# Refining a minibinder against a nucleotide modification associated domain

The target is a nucleotide modification associated domain-containing protein, or possibly one domain of it. The site is a largely helical surface that mixes hydrophobic and charged side chains.

Target sequence: MKNKDFNNILQDRLSKIELILVEKAKEYATEDRLHNFKIAGLINNMTISEALWGMATKHLVSIIDMVYGTIPKTEAMVDEKIGDMINYLILLEAVFLEELMKD

Starting minibinder, 90 residues: SSERLDLSKEEVEELAISSFKIREAAGIEKGSELSPEERERKFKEEYKKFTGGEELGEEADLYMFIIDNYDSAEEAAEDILRKLEELEEN

Modelled complex:
Amino acid sequence: MKNKDFNNILQDRLSKIELILVEKAKEYATEDRLHNFKIAGLINNMTISEALWGMATKHLVSIIDMVYGTIPKTEAMVDEKIGDMINYLILLEAVFLEELMKD
Amino acid sequence: SSERLDLSKEEVEELAISSFKIREAAGIEKGSELSPEERERKFKEEYKKFTGGEELGEEADLYMFIIDNYDSAEEAAEDILRKLEELEEN
């Protein structure tokens, strides 16, 4: 893969991350960016990080299945599942940083 | 300090009702013989119509999480409200 082609993939991904996690999240505006995972944790008596990870792992399983060829790779599926997992890891980082900044 | 989870009764009921409205529209009723992958695809297809927008995976995943843990909107709302009340007592 040429360096230019890789750099285009990277720039496209960075733009999609910002679109989803910042711009589209404004449409669901709450004061707490992590509220969805707090609700999920409440339902199952789990920590926020445990709930978030549980929601993320189904997307991880789809990525693993594409790696081993259990399911076919399409551009749409790769974009969706890779994007979902990156976004969940950024949100998980936010959860960890919130926990570290308590007090 | 941590932010509290602050949900009104109306917000919990709306969350539960919306989740099960999307389930019904998707045709993923109880007793359906769909694979987990087909259930997710059908749900997310109807979720996009319900929200009028592009897919936000984390919100759609919360709605699916609710329908996977409960059999009805009434059950979901009752349990979530009970758990919120228990949290406030401690």

At the start, the binder's third helix runs from the target's hydrophobic I39, A40 and I43 to its polar K58, H59 and Y88, while the fourth helix lies against target L42 and I43. All structures and binding outcomes here are computed, not measured. Each step mutates the running best, initially the starting design, and is compared with it.

## Step 1: D61P + L62Y

The D61P + L62Y variant shows much poorer predicted binding and has no reliable pose. Binder D61 forms a salt bridge with target K58 and hydrogen bonds to H59 and Y88, while binder L62 rests on target N36, I39 and A40. Proline removes the charge and may distort helix 3, and tyrosine may be too bulky. Either could be responsible.

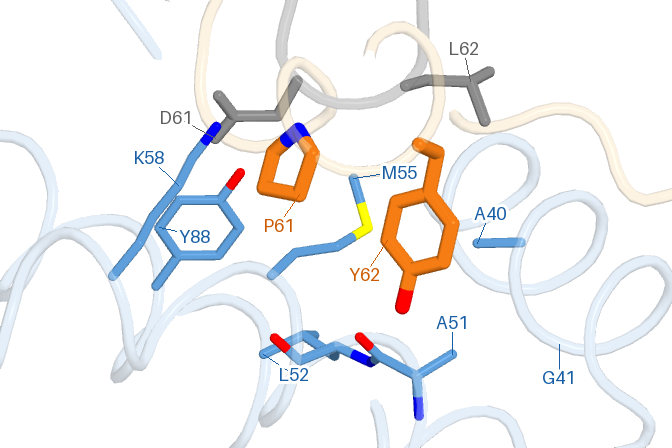
D61P + L62Y overlaid on the earlier pose near target A40, K58 and Y88, with old side chains gray, new ones orange and target residues blue. Only one of the repeated predictions is pictured each time, with dashes for its possible hydrogen bonds; the text counts only contacts that most of the models share.

## Step 2: I80L + L84I

For I80L + L84I, the predicted verdict is a greatly impaired binder. In helix 4, binder I80 touches target I43 and binder L84 touches target L42. The mutations keep size and hydrophobicity but move the branch points, so shape may matter, although the variant's placement is too uncertain to show how.

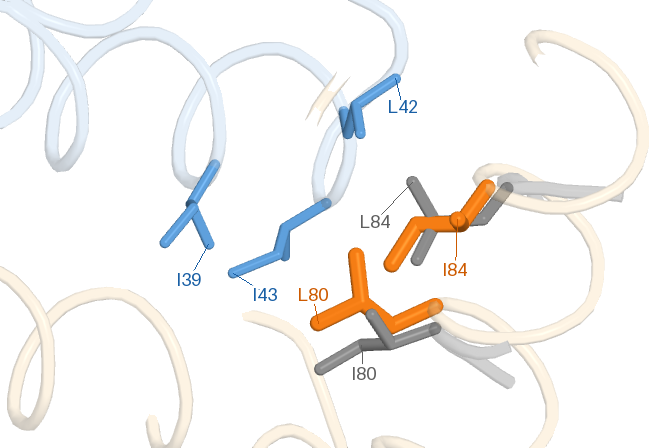
I80L + L84I beside target I39, L42 and I43.

## Step 3: K83F

K83F brings a large loss in predicted affinity, with no dependable pose. Binder K83, in helix 4, lies against target L42 and hydrogen bonds to the backbone of target I43. Phenylalanine offers hydrophobic surface but cannot donate that bond, a likely reason for the loss.

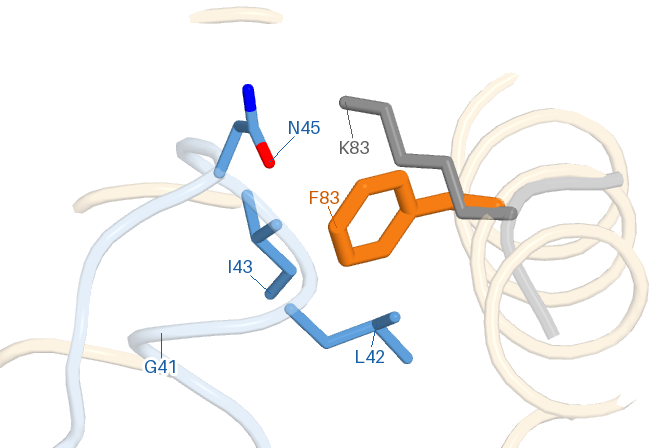
K83F overlaid on the earlier pose near target L42, I43 and N45.

## Step 4: S2Y + E3Q + K83F

With S2Y + E3Q + K83F, the binder is predicted to hold the target far less firmly, again without a clear pose. In the binder's N-terminal loop, S2 has no lasting contact and E3 only grazes target K38. K83F is damaging alone, and these additions do not rescue it.

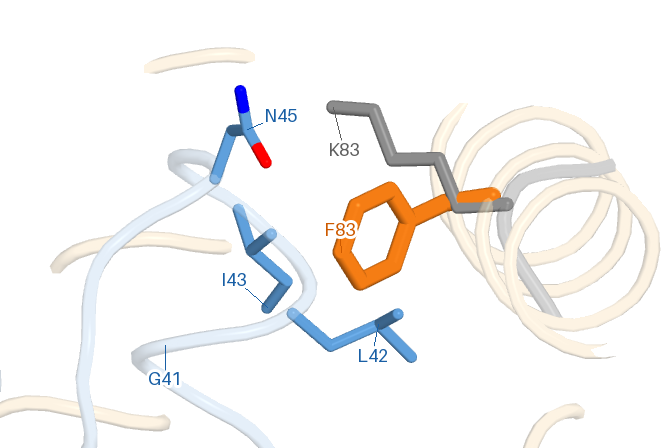
K83F overlaid on the earlier pose beside target G41, L42 and I43.

## Step 5: E40D + G57S

The E40D + G57S variant shows better predicted binding and becomes the running best. In helix 2, binder E40 pairs with target K81; the shorter aspartate pairs with both K58 and K81, though it sits near the target's like-charged E80. In helix 3, binder G57 just brushes target Y88, whereas serine hydrogen bonds to target D84. Both add polar contacts, and this step cannot divide the credit.

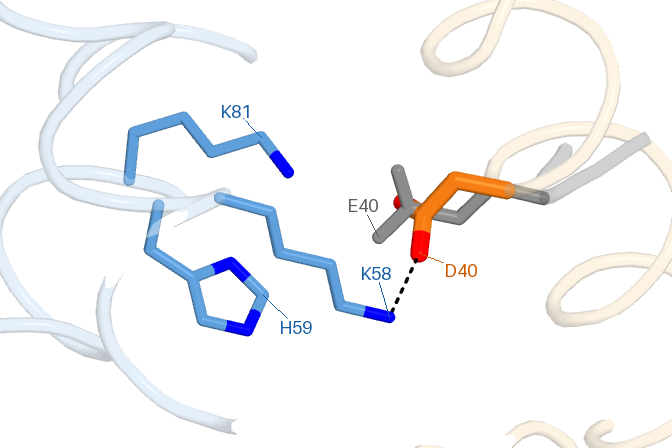
E40D with target K58, H59 and K81.

## Step 6: L15R + E54R

L15R + E54R is predicted to give a severely impaired binder, with no trustworthy pose. Binder L15, in helix 1, touches target I39, and the binder's loop residue E54 lies against target K24, near E27. Arginine at 54 might suit E27 but repel K24, while arginine at 15 would put charge against a hydrophobic surface.

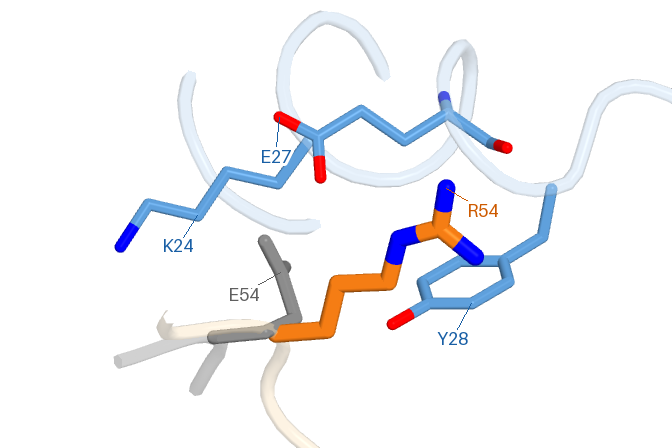
E54R overlaid on the earlier pose near target K24, E27 and Y28.

## Step 7: F65V

F65V brings a gain in predicted affinity and is carried forward. Binder F65, in helix 3, contacts target A40, I43 and N44; valine keeps the first two and trades N44 for M55. Binder D61 also settles against target K58, while binder E58 loses touch with target Y88. The smaller side chain may let the helix seat more comfortably.

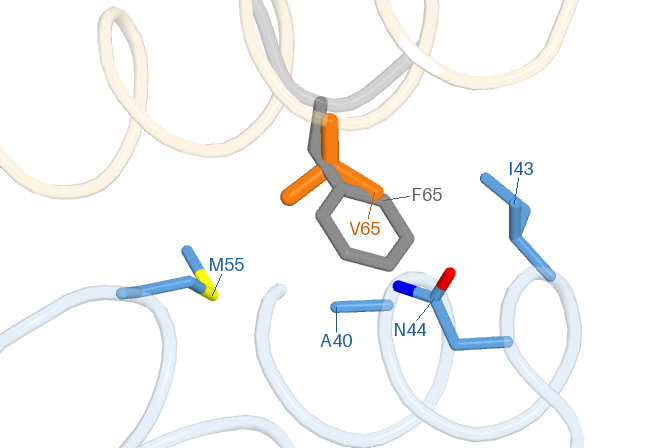
F65V among target A40, I43, N44 and M55.

## Step 8: S57H + K83V

With S57H + K83V, the modelled binder holds the target far less firmly and cannot be placed reliably. The mutations replace two of the binder's hydrogen bond donors: S57, which reaches target D84, and K83, which reaches the backbone of target I43. Valine, like phenylalanine, cannot make lysine's bond, but the bulkier histidine may share the blame.

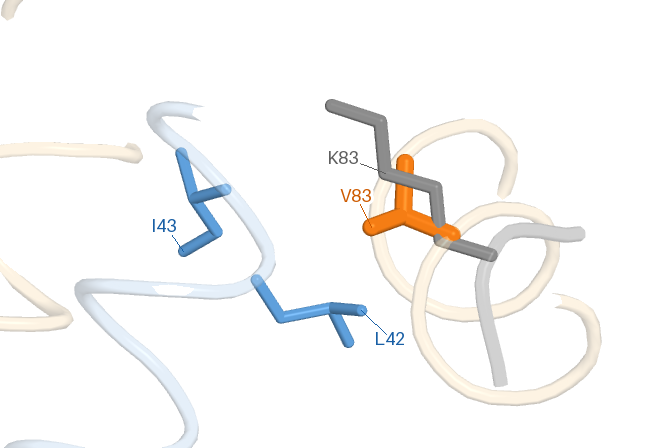
K83V overlaid on the earlier pose near target L42 and I43.

## Step 9: L5I

The L5I variant shows essentially unchanged predicted binding and is not kept. Either side chain in the binder's N-terminal loop covers target K38, I39 and L42, suggesting that this position tolerates a shift in branching.

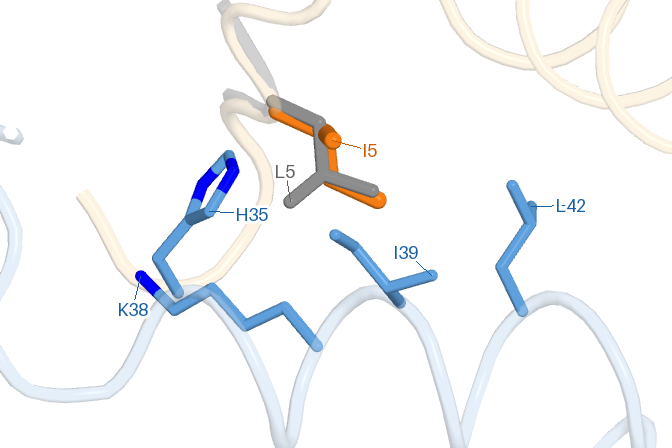
L5I beside target H35, K38, I39 and L42.

## Step 10: E3F + D6E + D40H

For E3F + D6E + D40H, the predicted verdict is a greatly impaired binder, with an uncertain pose. In the running best, binder E3 forms a salt bridge with target K102, binder D40 pairs with target K58 and K81, and binder D6 has no steady partner. Removing two acids that face lysines plausibly explains the loss.

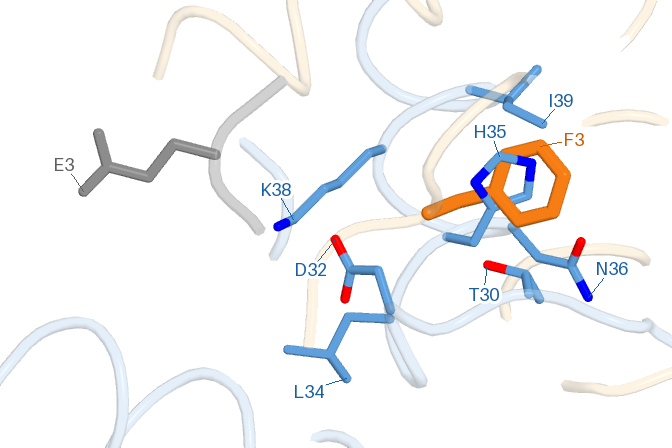
E3F overlaid on the earlier pose near target H35, K38 and I39.

## Step 11: L5I + S18D + Y47H

L5I + S18D + Y47H brings a gain in predicted affinity, and all three mutations are carried forward. Binder I5 keeps leucine's contacts with target K38, I39 and L42. Binder positions 18 and 47, in helices 1 and 2, make no lasting target contact before or after. Since L5I alone is neutral, the gain probably involves one or both of the others, but the contacts do not explain it.

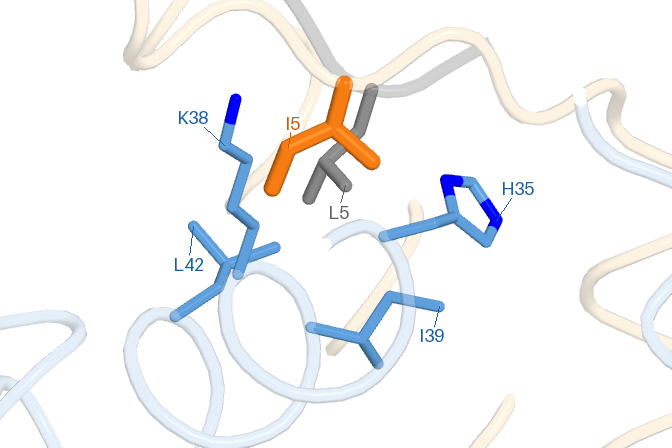
L5I against target K38, I39 and L42.

## Step 12: E24D

With E24D, the binder is predicted to hold the target about as firmly, and the running best stands. At this position in the binder's first helix, neither acid steadily touches the target.

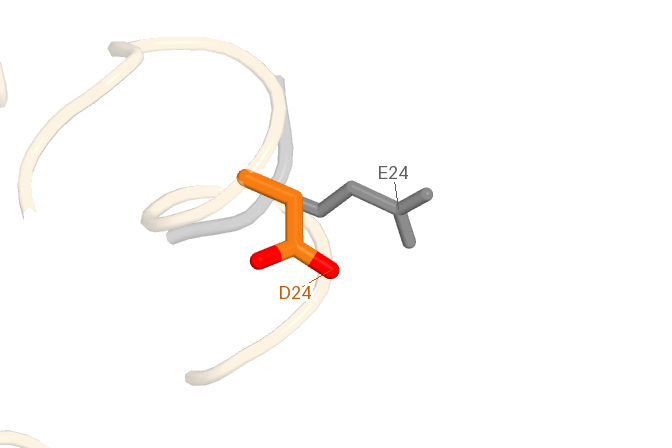
E24D, with no target residue near enough to draw.

## Step 13: E33D

The E33D variant shows about the same predicted binding and is set aside. This binder loop residue keeps its charge and has no regular target partner at either length.

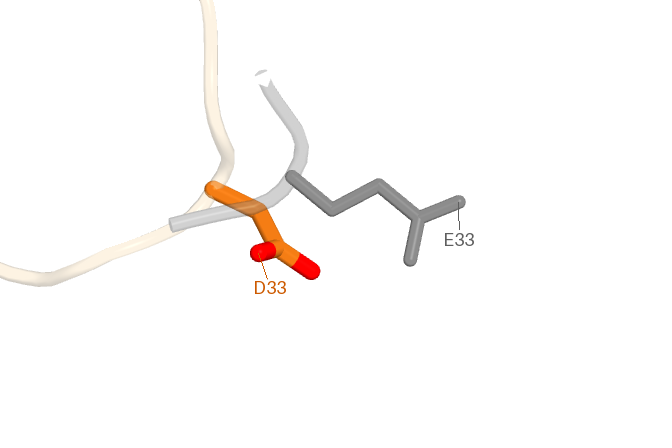
E33D, too far from the target for any of its residues to appear.

## Step 14: E55S

E55S is predicted to give an improved binder and becomes the running best. The binder's loop residue E55 presses against target E80, acid against acid, whereas serine makes no steady contact. Relief of that repulsion probably helps. The gain comes despite binder L15 leaving target I39 and binder K44 losing its salt bridge to target D84, although that lysine also escapes the like charge of target K81.

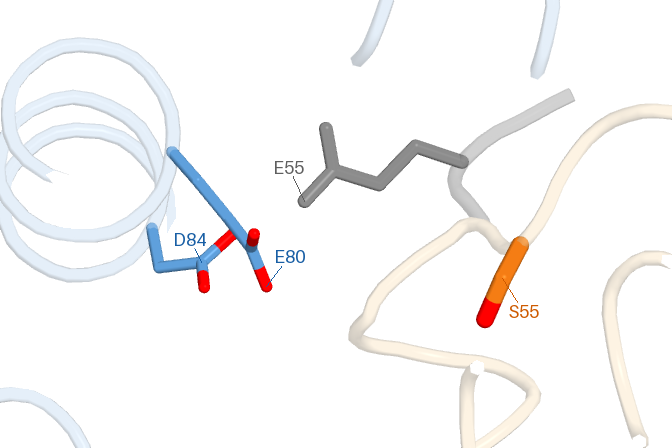
E55S near target E80 and D84.

## Step 15: E58V + E59D + M64E

E58V + E59D + M64E brings a large loss in predicted affinity. In helix 3, binder E58 pairs with target R33, hydrogen bonds to N36 and rests on F37; valine gives these up for target Y88. Binder D59 picks up target R33 and N36 but loses glutamate's hydrogen bond to Y28. Binder E64 forms a salt bridge with target K58, which methionine scarcely reaches, while binder E54 loses target K24. The new pairings apparently cannot replace the original network.

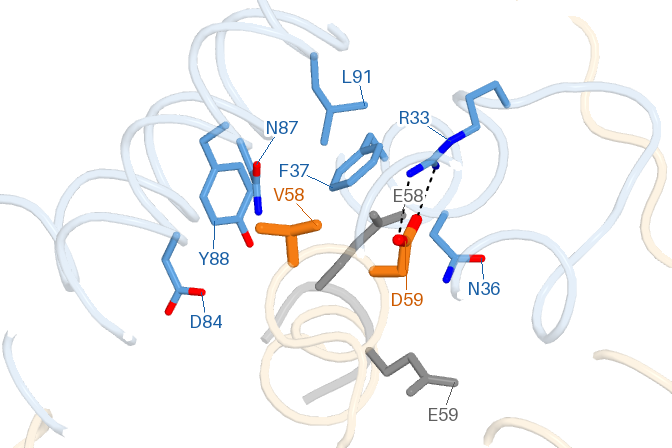
E58V + E59D near target R33, N36, F37 and Y88.

## Step 16: E37N + D61M

With E37N + D61M, the binder is predicted to hold the target much less firmly. Binder position 37, in helix 2, only grazes target S62 either way. Methionine at binder 61 touches target M55 and K58 but loses aspartate's salt bridge and its hydrogen bonds to target H59 and Y88. Binder D40, S57 and E58 each lose a polar contact too. D61M is the likelier cause, consistent with step 1, though it is never tested alone.

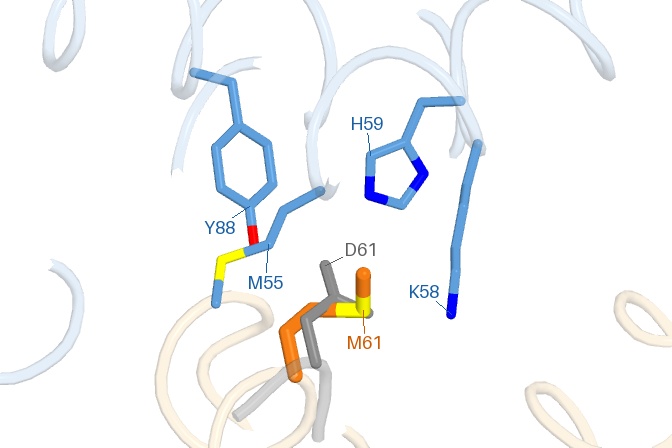
D61M among target M55, K58, H59 and Y88.

## Step 17: S57G

The S57G variant shows poorer predicted binding. Reverting binder S57 removes its hydrogen bond to target D84, and binder K44 pairing with that aspartate does not make up the difference. This isolates one mutation from step 5: serine is favored, probably for its hydroxyl and perhaps because glycine loosens the helix.

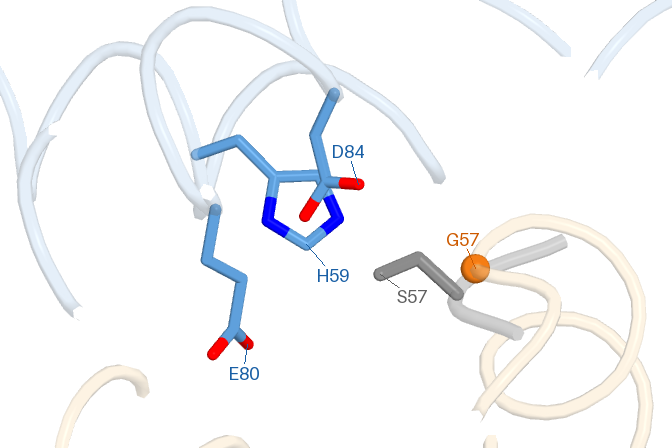
S57G near target H59, E80 and D84.

## Step 18: L84V

For L84V, the predicted verdict is a roughly equivalent binder, so leucine stays. Binder L84 rests on target L42, which the shorter valine hardly reaches. That contact seems to contribute little, hinting that I80L may matter more in step 2.

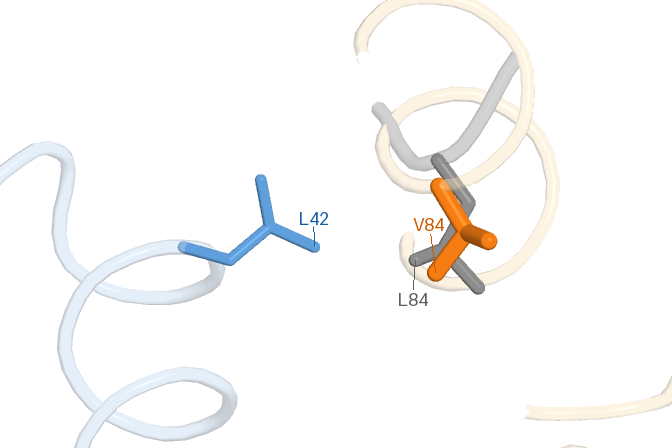
L84V beside target L42.

## What this target wants from a binder

The overall best is the design from step 14, carrying L5I + S18D + E40D + Y47H + E55S + G57S + F65V. It has a confidently modelled interface and is predicted to bind far better than the start.

Final sequence: SSERIDLSKEEVEELAIDSFKIREAAGIEKGSELSPEERDRKFKEEHKKFTGGESLSEEADLYMVIIDNYDSAEEAAEDILRKLEELEEN

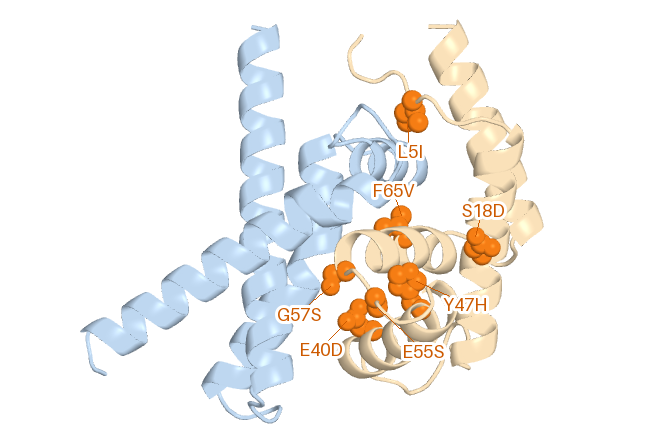
The final complex, with the target pale blue, the binder pale orange and side chains that differ from the start as orange spheres.

The predictions favor well-fitted aliphatic side chains over the target's I39, A40, L42 and I43. The binder supplies I5, L7, L62, V65, I66 and I80, with valine preferred to phenylalanine at 65. At the edge of this patch, binder K83 is favored, probably because it can hydrogen bond to the target's backbone.

On the polar side, they favor binder acids facing the target's basic residues: D61 toward K58, also bonding to H59 and Y88; D40 toward K58 and K81; E58 toward R33; and E54 toward K24. Binder E59 bonds to target Y28, and a small donor, serine, suits binder position 57 opposite target D84. Support for several of these positions comes only from combined mutations.

The predictions disfavor an acid at binder 55 against target E80, glycine at binder 57, and variants that replace binder D61, E58 or K83 with nonpolar side chains.